# A nanobody against a DUF7674 domain-containing protein

The binder covered a patch of a gammaproteobacterial DUF7674 domain-containing protein made up of its N-terminus, a short loop between two helices, and a nearby charged helix. All structures and outcomes here were computed predictions, scored at the interface rather than measured.

Target: MISGKEALNEILTLFPQLSEEVEEDEGLLHLQIGTFSHLAQSFIDSGNSGEFSKVCSLFVKLFPSADSDLENALNVSFLEHLDFIDGKCNKSWAYEAMPREMRKAWDEMEEYNAKIHGPR

Starting nanobody: EVQLVESGGGLVQPGGSLRLSCAASGYTIRDYKVGWYRQAPGKGREFVAAIFRLGLIFYADSVKGRFTISRDNSKNTVYLQMNSLRAEDTAVYYCAASGGGGEFTDYWGQGTQVTVSS

The two are predicted to dock like this:
Amino acid sequence: MISGKEALNEILTLFPQLSEEVEEDEGLLHLQIGTFSHLAQSFIDSGNSGEFSKVCSLFVKLFPSADSDLENALNVSFLEHLDFIDGKCNKSWAYEAMPREMRKAWDEMEEYNAKIHGPR
Amino acid sequence: EVQLVESGGGLVQPGGSLRLSCAASGYTIRDYKVGWYRQAPGKGREFVAAIFRLGLIFYADSVKGRFTISRDNSKNTVYLQMNSLRAEDTAVYYCAASGGGGEFTDYWGQGTQVTVSS
Repeated sequence: MISGKEALNEILTLFPQLSEEVEEDEGLLHLQIGTFSHLAQSFIDSGNSGEFSKVCSLFVKLFPSADSDLENALNVSFLEHLDFIDGKCNKSWAYEAMPREMRKAWDEMEEYNAKIHGPR
Repeated sequence: EVQLVESGGGLVQPGGSLRLSCAASGYTIRDYKVGWYRQAPGKGREFVAAIFRLGLIFYADSVKGRFTISRDNSKNTVYLQMNSLRAEDTAVYYCAASGGGGEFTDYWGQGTQVTVSS
């Protein structure tokens, strides 16, 4: 399984601009993964399909082999933080660009949240 | 106590098939992501396949189309059907359970040897 520390090393290799913030949050996996989610959201919001594709490729590598701590953080601090709906309730290009397995994982998180907390 | 026990390994010729089983006790396998991992001699442990509690399935690219992961909740068991086996599939295969029951603890089986040889 992939640990939180191993995953952060891969994230920082691909996105070294996160290094300072991630290092400041050492030991706080959910905050560190939240920093990664904020970067991913910035690519979605700016239409940066190339960088978003790198995020997606890394996610599908990490998620299936994540240990319990990393899997939880990828669900609640990464997937749950991603917003693909614009102000007109339309799915963004980024939603359709996700690999099938990643899109299903996001849809399941959204469905679970709607069941527990109601629609967004 | 949570336990995972792998079985079904063995010696097989290239192109052959094996079915691995991961039997769980001490928890309900439906509540966990269960994955298969393998380790060849002198190499690191690599991901093979996983099935999530809601049925989402992932495969490593190297096994996609040849291996099938499945779950039988009535037997509390996860399977890995391995077809079209190749020499590079030779490894110790481990099952592991994670992300379930709200306890956030990972569990590993002992491993079962798969050898693909002429």

Both chains are numbered sequentially, without an antibody scheme. The binder's CDR1 and framework met the target's Pro64–Asp67 loop, CDR2 reached toward target Glu101–Glu108, and CDR3 lay around target Ser68. All substitutions were in the binder, and each mutant was made from and compared with the parent, the best design up to then.

## 1. Leu56His and Tyr107Gly

Leu56 in CDR2 rested against target Lys104 and Ala105, while Tyr107 in CDR3 had no lasting contact. The mutant was predicted to bind far worse, with no reliable placement. Polar histidine may have suited those aliphatic surfaces poorly, or glycine may have loosened CDR3.

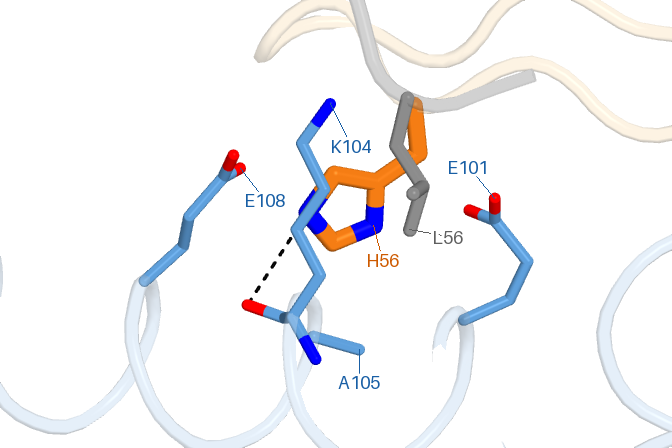
Leu56His near target Lys104 and Ala105, with the old side chain gray, the new one orange and target residues blue. Each close-up shows one of several predicted models, with close polar atoms joined by dashes; a bond that most other predictions lack is treated as absent in the text.

## 2. Gly102Pro and Thr105Lys

In CDR3, Gly102 had no steady contact and Thr105 only grazed target Ser68. Predicted affinity was far higher, and this mutant became the parent. Lys105 hydrogen-bonded to Ser68 through its backbone, while Pro102 stayed clear of the target. A better-shaped loop is a plausible explanation, but neither substitution was tested alone.

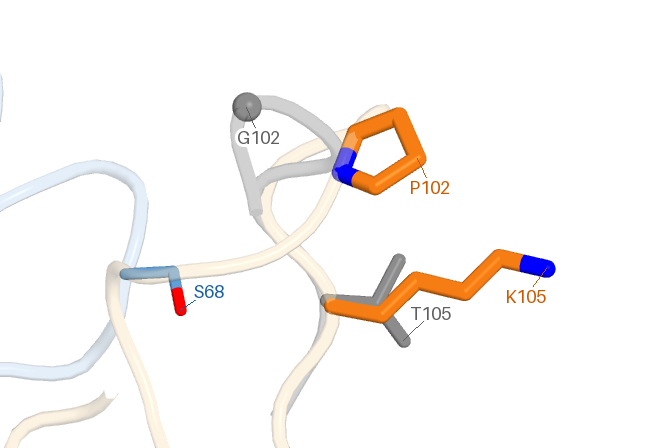
Thr105Lys and Gly102Pro with target Ser68.

## 3. Phe104Tyr and Asp106Ala

Phe104 in CDR3 lay against target Ser68 and Asn72. Its neighbor Asp106 touched target Met1 and the like-charged Asp67, and hydrogen-bonded to Ser68. The mutant was far inferior by the score and could not be placed confidently. Losing the aspartate's hydrogen bonds may have outweighed any relief from repulsion.

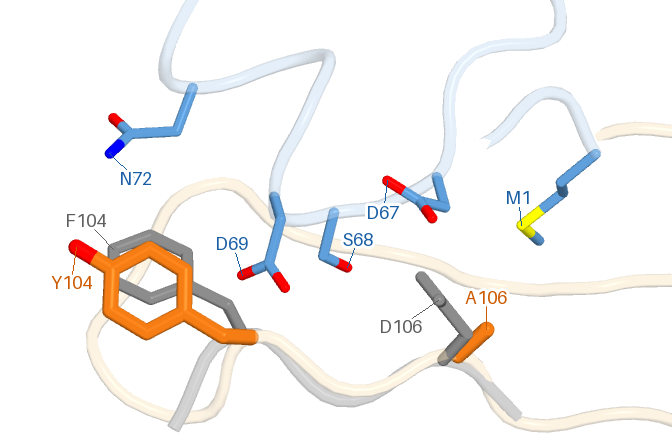
Phe104Tyr and Asp106Ala overlaid on the parent's pose, near target Asp67, Ser68 and Asn72.

## 4. Ser98Thr and Lys105Thr

Ser98 in CDR3 touched target Met1 and Ser68, and Lys105 made its backbone bond to Ser68. Predicted affinity fell sharply, and no dependable pose emerged. Restoring threonine at 105 may have undone a useful loop shape.

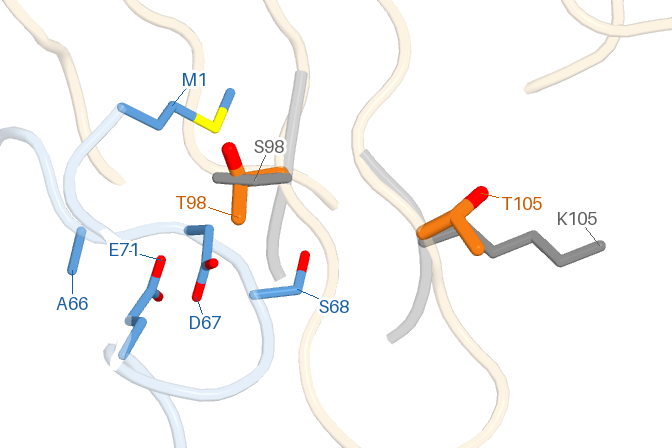
Ser98Thr and Lys105Thr overlaid on the parent's pose, near target Met1 and Ser68.

## 5. Lys33Arg and Lys105Thr

Lys33 in CDR1 formed a salt bridge with target Glu71 and hydrogen bonds to the backbone of target Pro64 and Ala66. Lys105 bonded to target Ser68. The mutant was predicted to bind far worse, in a different pose. Arg33 now met target His38, Ser42 and Asp45, and Thr105 had no stable partner. Arginine's broader tip may not have fitted lysine's site.

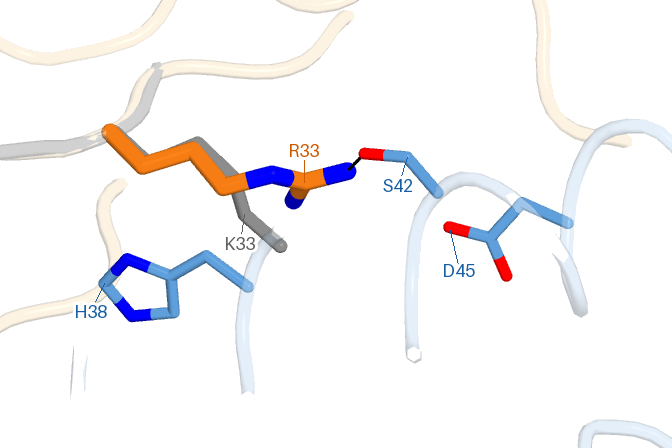
Lys33Arg near target His38, Ser42 and Asp45, with the parent overlaid on the new pose.

## 6. Leu56Ile and Ile57Val

Leu56 contacted target Glu101, Lys104 and Ala105, and Ile57 brushed Glu101. This mutant was inferior by the score. Val57 kept its faint contact, but Ile56 no longer reached Glu101, perhaps because isoleucine branches closer to the backbone.

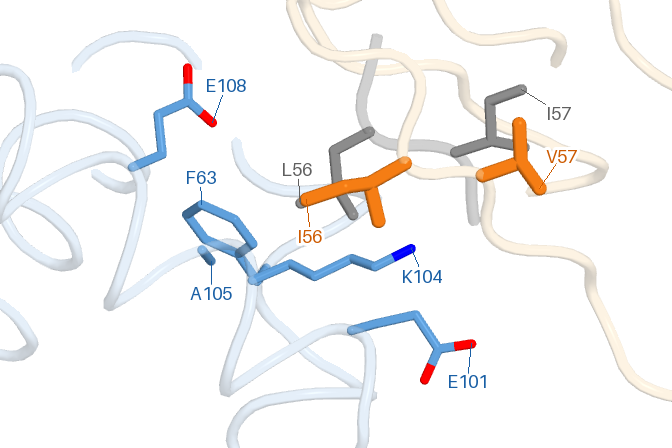
Leu56Ile and Ile57Val near target Glu101, Lys104 and Ala105.

## 7. Gly99Ile and Phe104Ala

Gly99 in CDR3 made a backbone hydrogen bond to target Ser68, and Phe104 covered target Ser68 and Asn72. Predicted affinity was lower. Ile99 lost the bond and only skimmed Ser68, while Ala104 touched Ser68 and target Asp69 but not Asn72. Either lost contact could explain the decline.

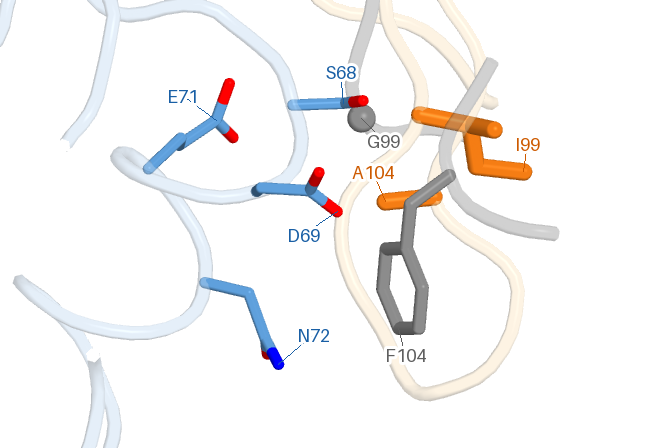
Phe104Ala and Gly99Ile near target Ser68, Asp69 and Asn72.

## 8. Phe52Ile and Leu54Met

In CDR2, Phe52 sat against target Phe63, Pro64 and Glu71, and Leu54 against target Glu108. The mutant was predicted to bind far worse and had no trustworthy pose. Isoleucine probably could not replace a flat ring against phenylalanine and proline, though Met54 may have contributed.

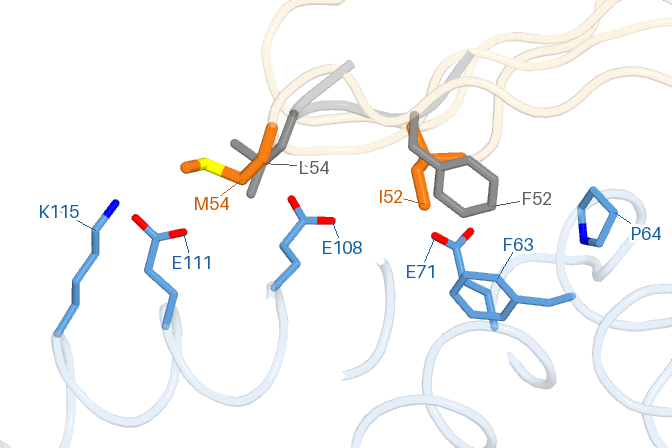
Phe52Ile and Leu54Met near target Phe63, Pro64 and Glu108.

## 9. Phe52Tyr and Phe58Tyr

Both CDR2 rings touched target Phe63 and Pro64, with Phe52 also reaching target Glu71 and Phe58 target Glu101. By the score, the mutant was far inferior, and its placement was uncertain. One or both hydroxyls may have crowded this largely nonpolar patch.

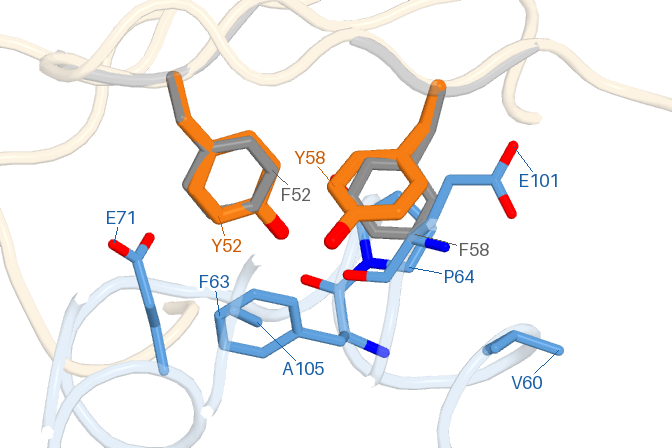
Phe58Tyr and Phe52Tyr overlaid on the parent's pose, near target Phe63 and Pro64.

## 10. Ser98Thr and Phe104Gly

Ser98 contacted target Met1 and Ser68, while Phe104 leaned on target Ser68 and Asn72. Predicted affinity was far lower, with no convincing pose. Glycine removed the ring and may also have made CDR3 too flexible.

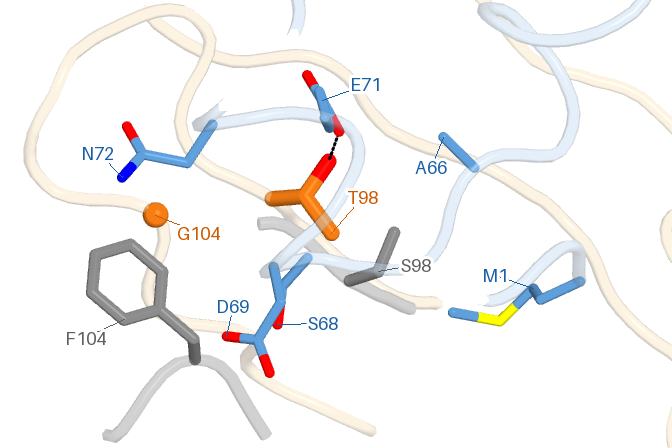
Ser98Thr and Phe104Gly near target Met1, Ser68 and Asn72.

## 11. Ser98Gly and Asp106Gly

Both residues touched target Met1, and Asp106 also hydrogen-bonded to target Ser68. The mutant was predicted to bind far worse and found no reliable position. Two glycines probably stripped contacts and loosened CDR3 at once.

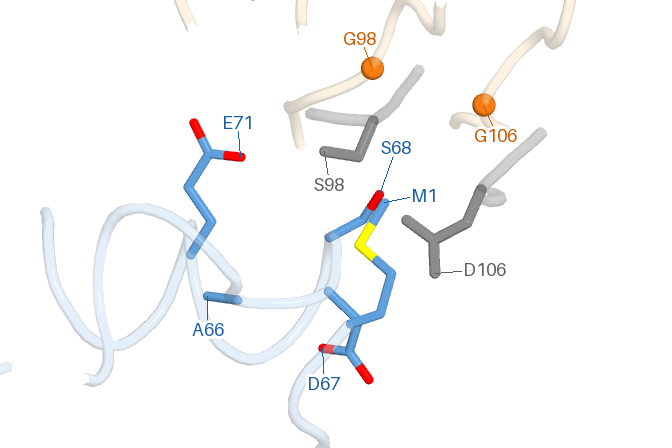
Asp106Gly and Ser98Gly near target Met1, Asp67 and Ser68.

## 12. Leu56Phe and Phe104Trp

Leu56 lay along target Glu101, Lys104 and Ala105, and binder Phe104 met target Ser68 and Asn72. The score rated this mutant far inferior, and it could not be positioned with confidence. Either larger side chain may have overfilled its site.

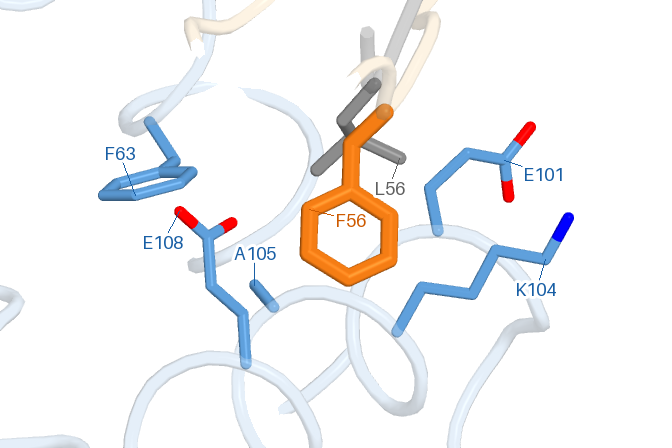
Leu56Phe near target Glu101, Lys104 and Ala105.

## 13. Leu54Ser and Ser98Thr

Leu54 rested on target Glu108, and Ser98 on target Met1 and Ser68. The mutant was predicted to bind better and became the parent. Ser54 hydrogen-bonded to Glu108, a natural partner for a hydroxyl. Thr98 kept serine's contacts, added target Asp67 and hydrogen-bonded to target Glu71. Either could have driven the gain. The result also suggested that the losses in mutants 4 and 10 owed more to the substitutions accompanying Ser98Thr.

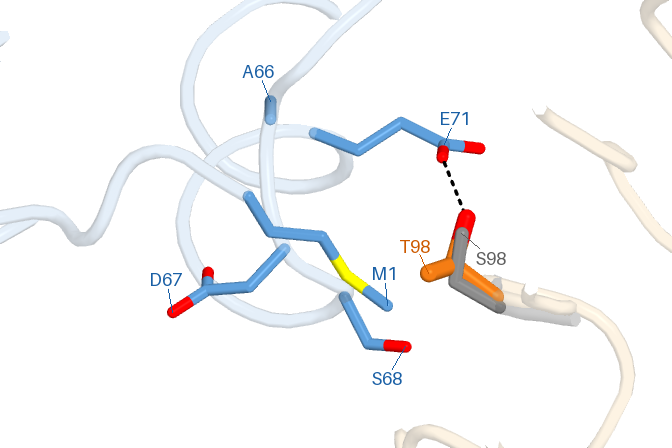
Ser98Thr near target Met1, Asp67, Ser68 and Glu71.

## 14. Asp31Thr and Phe104Gly

Asp31 in CDR1 had no persistent contact. Phe104 still touched target Ser68 and Asn72, and in this parent its backbone also bonded to Ser68. Predicted affinity dropped steeply, leaving no credible pose. Gly104 was the likelier cause, since only that substitution altered a contact residue.

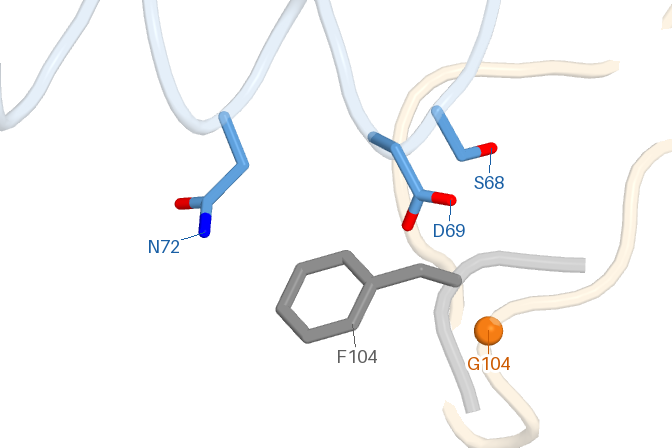
Phe104Gly overlaid on the parent's pose, near target Ser68 and Asn72.

## 15. Lys33Arg and Phe104Gly

Lys33 held target Glu71 and the loop backbone, while Phe104 engaged target Ser68 and Asn72. The mutant was far inferior by the score, with its placement unresolved. Both substitutions had appeared in earlier losses, so the blame could not be divided.

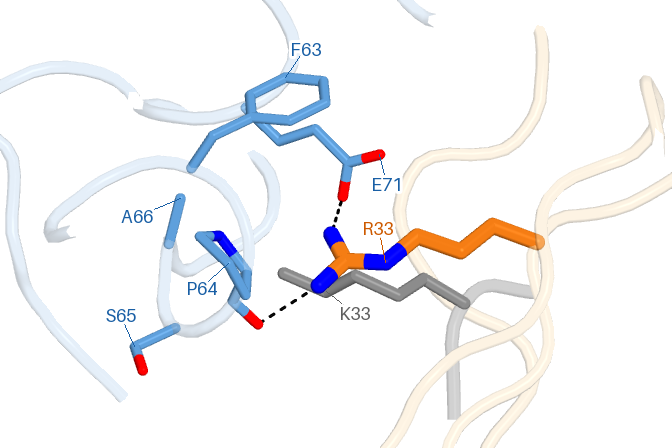
Lys33Arg near target Pro64, Ala66 and Glu71.

## 16. Ser54Tyr and Leu56Tyr

Ser54 hydrogen-bonded to target Glu108, and Leu56 touched target Glu101, Lys104 and Ala105. This mutant was predicted to bind far worse, and no pose was dependable. Two large rings may have held CDR2 away from the helix.

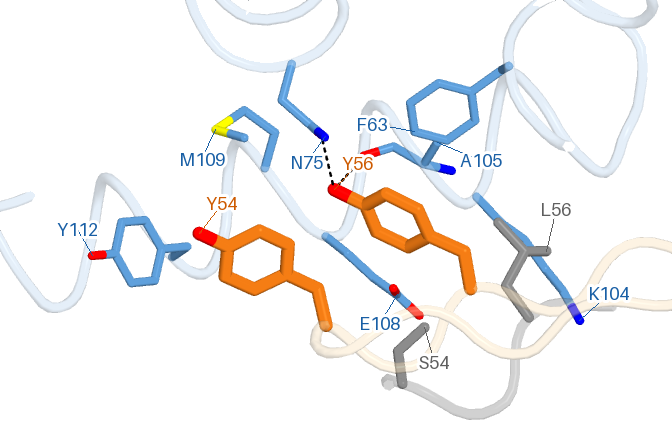
Leu56Tyr and Ser54Tyr near target Lys104, Ala105 and Glu108.

## 17. Phe58Arg and Asp106Ser

Phe58 contacted target Phe63, Pro64 and Glu101, and Asp106 hydrogen-bonded to target Ser68. Predicted affinity was far lower, without a reliable pose. Arginine put a charge where the nonpolar ring had been, and serine may have been too short to keep aspartate's bonds.

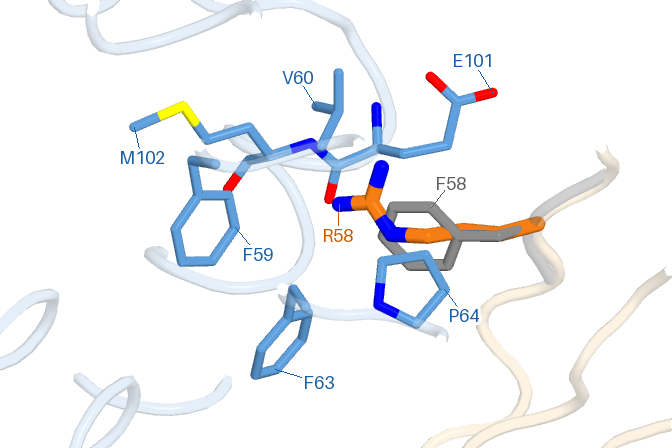
Phe58Arg overlaid on the parent's pose, near target Phe63, Pro64 and Glu101.

## The best design

Mutant 13, carrying Leu54Ser, Ser98Thr, Gly102Pro and Thr105Lys, was best overall. It was predicted to bind far better than the start, though its modelled interface was only moderately confident.

Final nanobody: EVQLVESGGGLVQPGGSLRLSCAASGYTIRDYKVGWYRQAPGKGREFVAAIFRSGLIFYADSVKGRFTISRDNSKNTVYLQMNSLRAEDTAVYYCAATGGGPEFKDYWGQGTQVTVSS

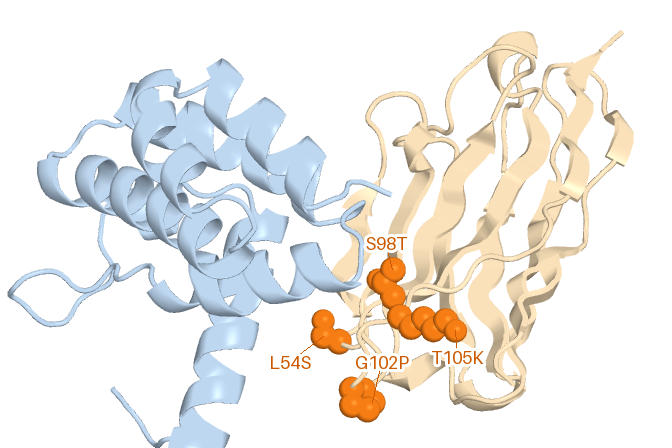
The final complex, with the target pale blue, the binder pale orange and substituted side chains as orange spheres.

## What the target wants

Because substitutions came in pairs, single-position preferences remain inferences. The predictions favored phenylalanines at binder positions 52 and 58 against target Phe63 and Pro64, and lysine at 33 against target Glu71 and the loop backbone. Along the charged helix, they favored leucine at 56 and a small hydroxyl at 54 facing target Glu108.

Around target Ser68, they favored binder Thr98, Gly99, Phe104 and Asp106, the last despite nearby target Asp67. Binder Pro102 and Lys105 probably helped through loop shape, since neither made a steady contact in the final model. Framework Tyr37, Phe47 and Trp108 covered target Met1 and the loop but were never varied.

The predictions argued against rings at binder position 56, arginine at 33, threonine at 105, glycine at 104, and replacing Phe52, Phe58 or Asp106.